The target was a bacterial rubrerythrin diiron-binding domain-containing protein.

Target sequence: MDEKEYQLEIVEKMARNEDRLNELYVKYAHQFPSRSEFWNGLAREEVGHGAWIRTLKSRIEDGSVKFGTDRFNVDMINDFYTYVQQQELKINKGMPLISALVAAKEIEELMLEKKFFEVFHGDSLELQTLLLALEYSTKNHRSVVIDAWEEERKLMSA

Starting minibinder: MPRFPPAAADMSDEEIFEYLLRVLEELMRAHPDADDEALKRLLRRFLREFFRERRRARRRRRR

Co-folded model of the target and the binder:
Amino acid sequence: MDEKEYQLEIVEKMARNEDRLNELYVKYAHQFPSRSEFWNGLAREEVGHGAWIRTLKSRIEDGSVKFGTDRFNVDMINDFYTYVQQQELKINKGMPLISALVAAKEIEELMLEKKFFEVFHGDSLELQTLLLALEYSTKNHRSVVIDAWEEERKLMSA
Amino acid sequence: MPRFPPAAADMSDEEIFEYLLRVLEELMRAHPDADDEALKRLLRRFLREFFRERRRARRRRRR
């Protein structure tokens, strides 16, 4: 696979992951109307993440962004997509809110634990900016999901 | 530290990304001796302040 073909594939798969995550959080918003603003807030940010990632496509096409064919772990990117699909398939009418909060917590933590957004020396300015912005947003998502999870735990133990 | 753009609350996602690219460029010029970790810390601090201010501005517009 040539380098540009690889780079476009990575960007498309990364953006597809954000689209999948947006879809999951939209479904949680519908499933849990009492928390719909919380879930839709997260979902809207995943749309933004996809848009940020897709801005790299034109920069790869014109050659201003490049990275080697070993820069990203494609299997890890594909595995994340499947993992989010599995959480979506678990959604049912009897599902408690705490289960969705645990799933979201684990999803946001997984991206950080697997270092999806690690920046290396030599990465282009555009790639560095993207990864740092995604890292910041993911850390914020983890924090707000943890807060919501803790709140729900307290309500369940009351 | 780079200044927030006017109407940050109204920026599209693509406009935000392009703006953040300019912020990183400015940080690199302002801090020519900074290593990669220092630049990351500066950008993270800016990101926190920028998105916090954007959220505040968006809430004010909804009132």

Every structure here, and every gain, loss or lack of change in binding, was estimated by computation rather than measured.

The first mutant was D13K+I16L. In the binder's first helix, Asp13 lay against target Gly48 and Ala51, with a backbone hydrogen bond to target Trp52, which Ile16 only grazed. Modeling suggested that, with these mutations, the binder lost much of its affinity. No reliable pose emerged. A long, positive lysine may have suited that close approach to the target helix poorly, but the leucine could equally have been responsible.

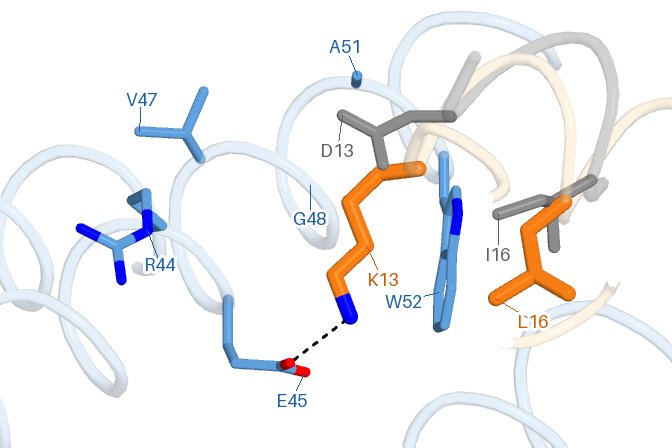
D13K+I16L, with old side chains in gray, new ones in orange, and target Arg44, Glu45, Val47, Gly48, Ala51 and Trp52 in blue. Dashes in these pictures mark polar contacts in a single prediction; the text goes by what most predictions agree on, which may be fewer bonds.

D13P+K40Y changed the same aspartate along with Lys40, which reached from the binder's second helix to target Val119 and Leu132. Judged against the starting design, the pair conferred greatly improved predicted binding, and this mutant became the incumbent. Pro13 kept the backbone hydrogen bond and now rested on target Glu45, while Tyr40 took over both of the lysine's contacts. Binder Phe51 picked up target Ala133, Ser137 and Asn140, although binder Glu18 lost its salt bridge to target Arg59. Proline often sits well at the start of a helix, and an aromatic ring plausibly covers valine and leucine better than lysine does. Either could have driven the gain.

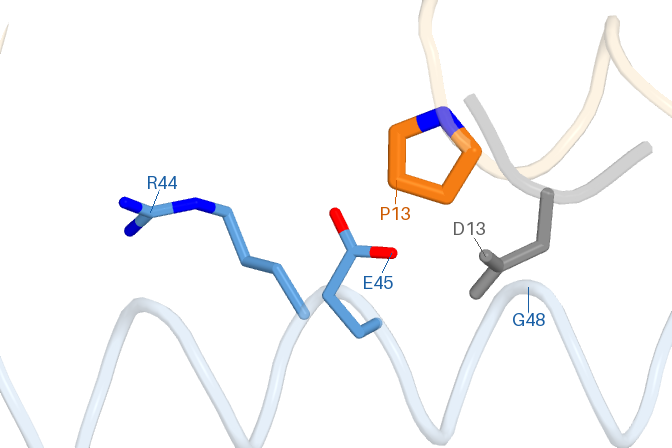
D13P, with the old binder laid onto the new pose, beside target Arg44, Glu45 and Gly48.

F17Y+R44I altered two well-connected binder residues. Phe17 nestled among target Trp52, Thr55, Leu56, Thr129 and Leu130. Arg44 lay along target Leu132 and Tyr136, hydrogen-bonding to the tyrosine and pairing with target Glu135, though close to the like charge of target Lys139. The mutations made predicted binding far weaker than the incumbent's, and the complex could not be modeled with confidence. The added hydroxyl may have been hard to bury in a largely nonpolar pocket, and isoleucine could make neither of the arginine's polar bonds.

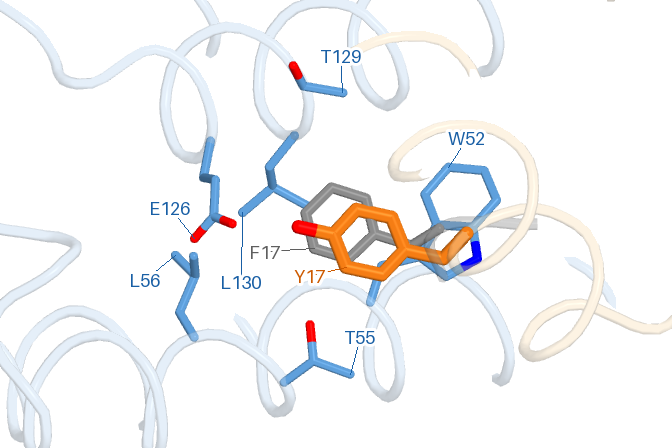
F17Y among target Trp52, Thr55, Leu56, Glu126, Thr129 and Leu130.

In L24Q+F51I, the outgoing binder leucine had touched target Leu125 and Glu126. The phenylalanine had spanned target Trp52, Ala133, Tyr136 and Ser137, with a backbone hydrogen bond to target Asn140. The changes left a much weaker binder in the prediction, again without a dependable pose. I would suspect both the polar amide facing a target leucine and the removal of a ring that bridged two target helices.

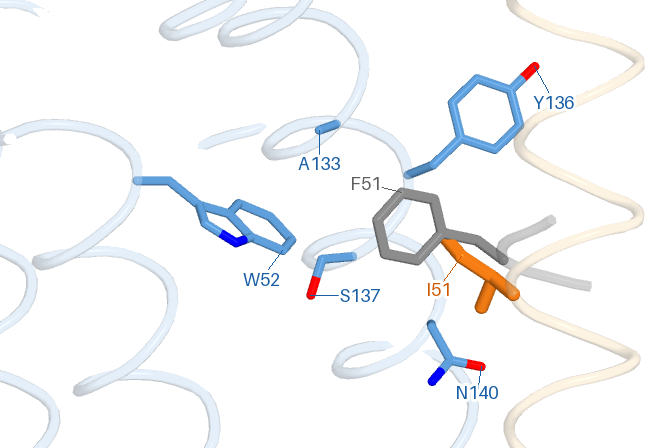
F51I with target Trp52, Ala133, Tyr136, Ser137 and Asn140.

F17M+L47Q replaced the ring in the pocket beside target Trp52, together with binder Leu47, which sat on target Leu132, Ala133 and Tyr136. For this mutant, computed binding was diminished relative to the incumbent. Met17 reached only Trp52 and Leu130 of the target. Gln47 kept the leucine's neighbors and added hydrogen bonds to the target backbone at Thr129 and Ala133. These apparently did not make up for a less completely filled pocket, or perhaps for the cost of burying an amide.

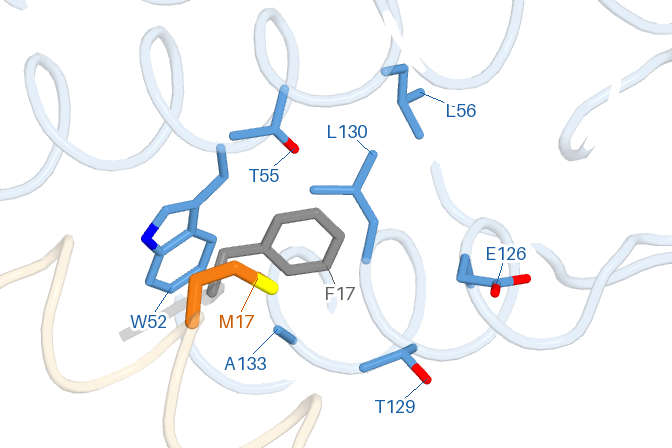
F17M with target Trp52, Thr55, Leu56, Glu126, Thr129, Leu130 and Ala133.

F17I+R58V paired another substitution in that pocket with one at binder Arg58, which leaned on target Glu45 and formed a salt bridge with it. Modeling suggested a steep drop in affinity. Like methionine, Ile17 retained only target Trp52 and Leu130, and Val58 found no lasting partner. Binder Phe51 also lost its hold on target Ser137 and Asn140. Both aliphatic replacements had thus covered less of the pocket than phenylalanine, though here the missing charge pair may have contributed too.

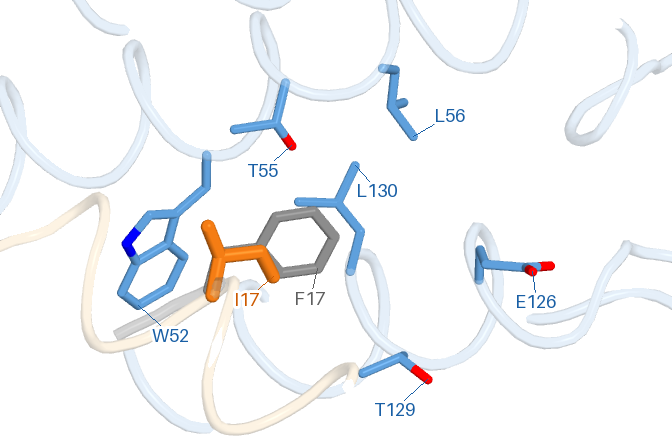
F17I with target Trp52, Thr55, Leu56, Glu126, Thr129 and Leu130.

F51L+R58L put leucines in place of the binder ring between target Trp52 and Tyr136 and the arginine paired with target Glu45. Against the incumbent, this conferred sharply reduced predicted binding, with no trustworthy placement of the binder. Leucine, like isoleucine, may have been too small to stand in for Phe51, but the salt bridge was forfeited at the same time.

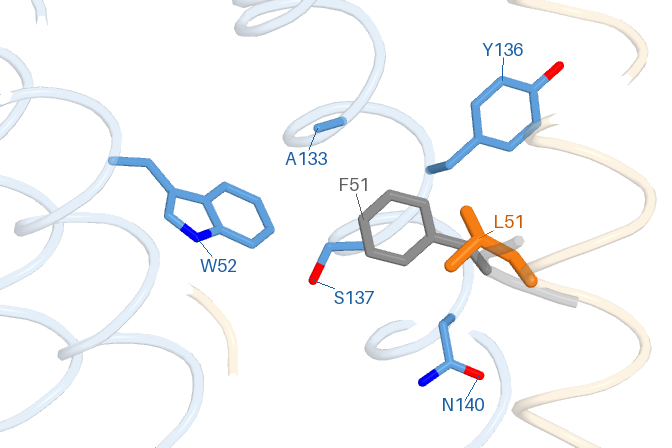
F51L with target Trp52, Ala133, Tyr136, Ser137 and Asn140.

E18D+L20A shortened two binder residues with little direct contact: Glu18 brushed target Thr55 and Arg59, and Leu20 skimmed target Thr129 and Ala133. The pair made modeled binding much weaker. Asp18 had no consistent contact, and Ala20 only just reached Thr129. More telling, binder Phe17 lost target Leu56, and binder Leu47 lost target Ala133 and Tyr136, despite some new contacts elsewhere. Leu20 may have braced these neighbors, and aspartate is also a poorer helix former than glutamate.

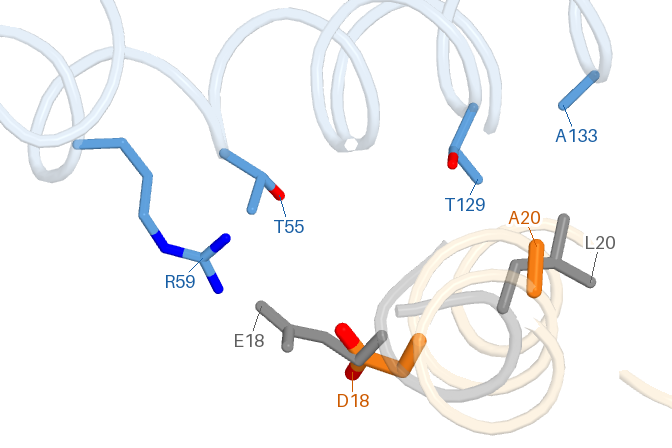
E18D+L20A near target Thr55, Arg59, Thr129 and Ala133.

I16V+R44Y changed binder Ile16, by now resting on target Trp52, and the arginine that engaged target Leu132, Glu135 and Tyr136. The result was predicted to be a far weaker binder. Val16 still met the tryptophan, and Tyr44 kept the packing and hydrogen bond but lost the salt bridge. Binder Leu43, Leu47 and Phe51 each gave up a contact, suggesting that the second helix was seated less well, perhaps because a rigid ring had replaced a flexible chain.

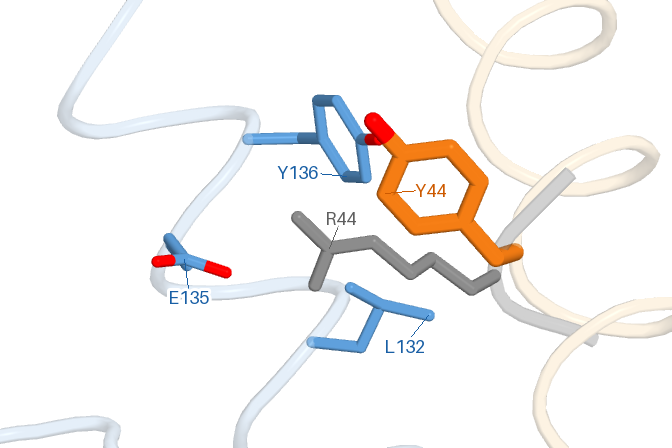
R44Y beside target Leu132, Glu135 and Tyr136.

L21K+L43A removed one leucine from each binder helix, the first touching target Glu126 and the second target Thr129 and Leu132. Computed binding was severely diminished, and the binder's position was uncertain. A lysine near a glutamate might have been expected to pair with it, but target Arg59 was also nearby, and alanine probably left a gap over Leu132.

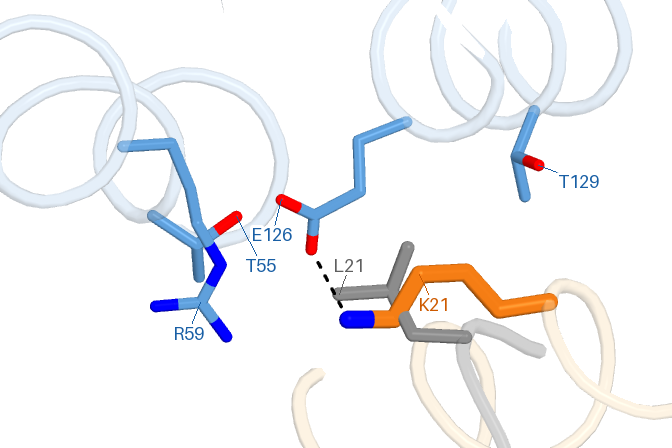
L21K with target Thr55, Arg59, Glu126 and Thr129.

L21D+L24V changed the two binder leucines that between them covered target Leu125 and Glu126. Modeling suggested that the binder lost a great deal of affinity. Asp21 made only a glancing contact with target Arg59, while Val24 lay on target Leu125 and Thr129. Binder Phe17 slipped away from target Leu56 and Thr129. With either charge at position 21 having accompanied a large loss, a nonpolar residue seemed the better fit, although neither was tested alone.

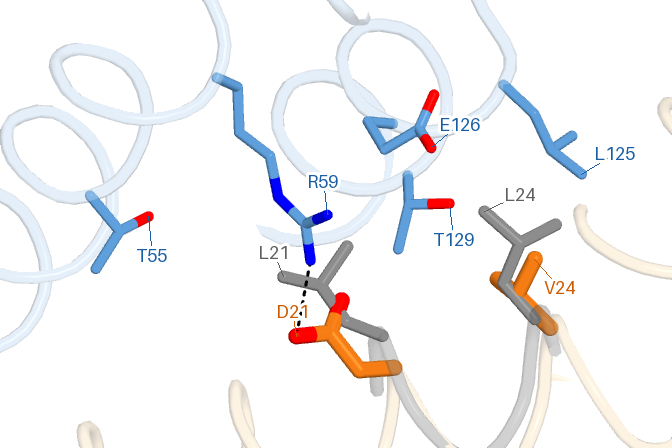
L21D+L24V with target Thr55, Arg59, Leu125, Glu126 and Thr129.

R48W+R54N exchanged two arginines of the binder's second helix. Arg48 lay across target Tyr136, and Arg54 formed a salt bridge with target Glu45. Compared with the incumbent, the mutations conferred much poorer predicted binding, and no convincing complex was obtained. A short, neutral asparagine could not reproduce the charge pair, and tryptophan may have been too bulky beside the tyrosine.

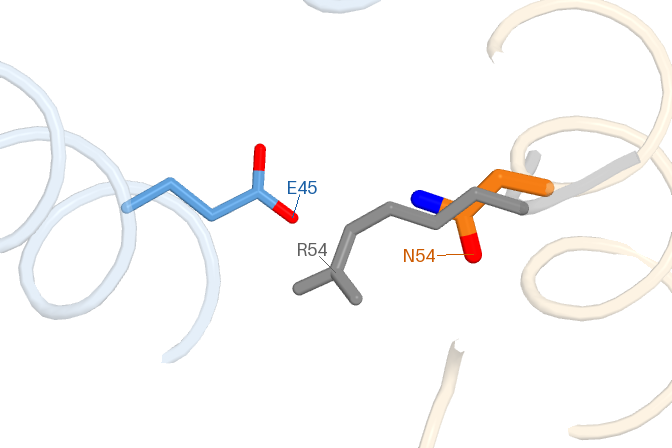
R54N opposite target Glu45.

L24S+L43Y made the binder leucine on target Leu125 and Glu126 smaller, and the one on target Thr129 and Leu132 larger. This made binding far weaker in the model. Ser24 touched only Leu125, whereas Tyr43 kept both contacts and gained a hydrogen bond to Thr129. Binder Phe17, Leu47 and Arg55 each lost a contact, so the new bond seems to have come with a looser overall fit.

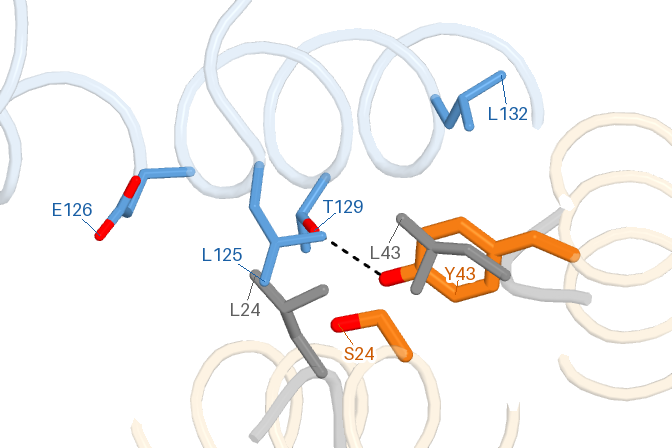
L24S+L43Y with target Leu125, Glu126, Thr129 and Leu132.

L24I+R58V again altered the binder leucine on target Leu125 and Glu126 and the arginine paired with target Glu45. It left the design a much weaker predicted binder, with no credible pose to inspect. Isoleucine preserves leucine's size but branches closer to the backbone, which can matter in a helix. However, every mutant lacking Arg58 had fared badly, so the lost salt bridge was at least as plausible a cause.

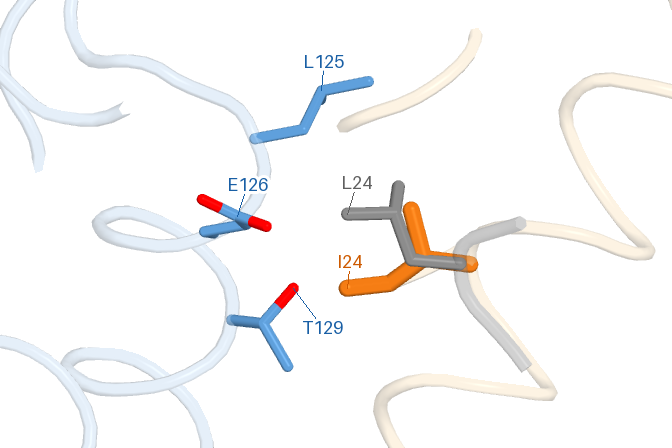
L24I with target Leu125, Glu126 and Thr129.

I16L+L20M made two conservative swaps, at the binder isoleucine on target Trp52 and the leucine just within reach of target Thr129 and Ala133. Predicted binding was greatly diminished. Leu16 stayed on the tryptophan, and Met20 actually made fuller contact, with target Trp52 and Ala133. Yet binder Phe17, Leu47 and Phe51 lost target Leu56, Ala133 and Ser137, respectively. The new side chains may have held these anchoring residues slightly off the surface.

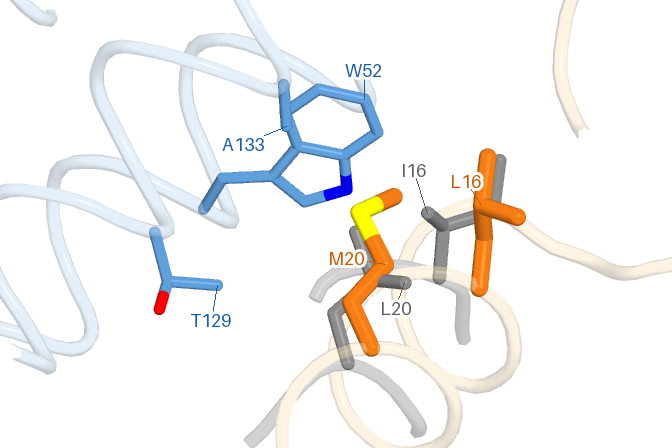
I16L+L20M with target Trp52, Thr129 and Ala133.

L21I+R62M involved binder Leu21, on target Glu126, and Arg62, which scarcely reached target Gly41. Modeling suggested a large loss of affinity. Ile21 shifted to target Thr129, Met62 made no persistent contact, and binder Phe17 again lost target Leu56. These modest changes did not really explain so large a drop, though they hinted that being nonpolar might not be enough at position 21.

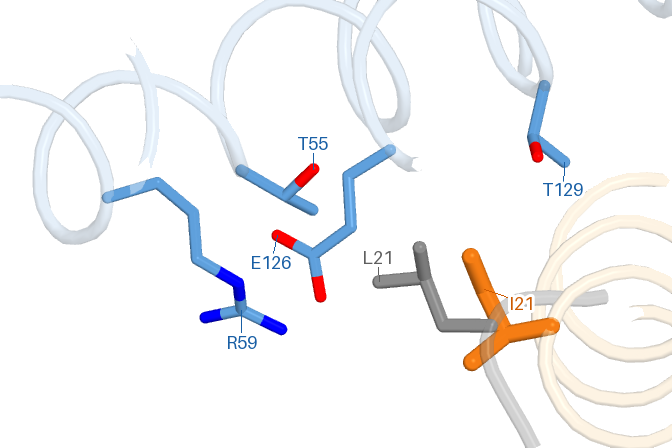
L21I with target Thr55, Arg59, Glu126 and Thr129.

M28Q+L47I changed binder Met28, which lay against target Leu125, and Leu47, over target Leu132, Ala133 and Tyr136. Judged against the incumbent, the pair conferred improved predicted binding, and this mutant took its place, with Pro13 and Tyr40 carried along. Gln28 now only brushed Leu125. Ile47 kept Leu132 and Tyr136 while trading Ala133 for target Thr129, and binder Arg55 gained a salt bridge to target Asp147. The branched side chain may have seated the second helix better, but a contribution from the glutamine could not be excluded.

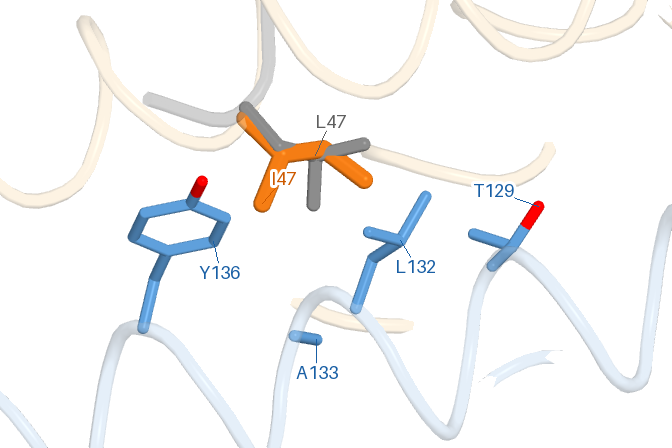
L47I with target Thr129, Leu132, Ala133 and Tyr136.

I16V+L39I was built on that new incumbent, in which Ile16 rested on target Trp52 and Leu39 was only marginally in touch with target Leu125. The mutations made no appreciable difference to predicted binding and were not carried forward. Val16 kept its contact, Ile39 settled onto Leu125, and binder Tyr40 added target Gln128. The apparent tolerance of valine pointed to R44Y as the likelier cause of the loss in I16V+R44Y, although both the background and the accompanying mutation differed.

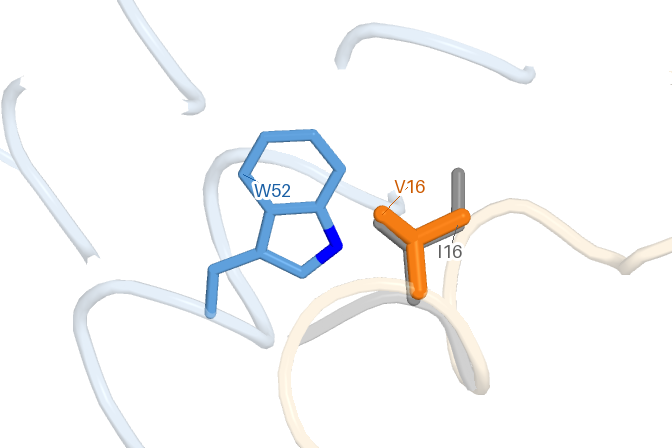
I16V beside target Trp52.

The best design overall was therefore D13P+M28Q+K40Y+L47I, which had a confidently modeled interface and was predicted to bind far better than the starting minibinder.

Final sequence: MPRFPPAAADMSPEEIFEYLLRVLEELQRAHPDADDEALYRLLRRFIREFFRERRRARRRRRR

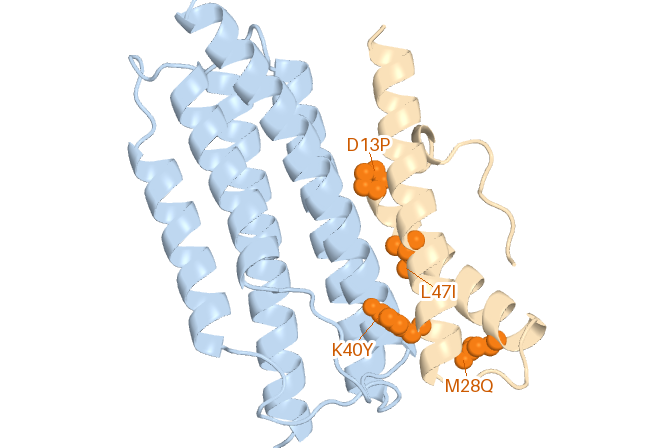
The final complex, with the target in pale blue, the binder in pale orange, and side chains that differ from the start as orange spheres.

Bearing in mind that mutations always came in pairs, the predictions favored a binder anchored by two phenylalanines: Phe17 in the pocket of target Trp52, Thr55, Thr129 and Leu130, and Phe51 between target Trp52 and Tyr136. Around these, they favored leucines at binder positions 20, 21, 24 and 43, isoleucine or valine at 16, and isoleucine at 47, covering target Trp52 and the stretch from Leu125 to Tyr136. Proline at 13, tyrosine at 40 over target Val119 and Leu132, and glutamine at 28 belonged to the improving pairs. Arginines completed the second helix's contacts, with binder Arg44 and Arg48 along target Tyr136, Arg54 and Arg58 paired with target Glu45, and Arg55 with target Asp147.

The predictions argued against replacing either phenylalanine, putting charged or polar groups at 21 or 24, or removing the arginines facing target Glu45. Even conservative swaps deserved caution, since an extra hydrogen bond or local contact repeatedly accompanied weaker predicted binding when the anchoring residues lost part of their grip.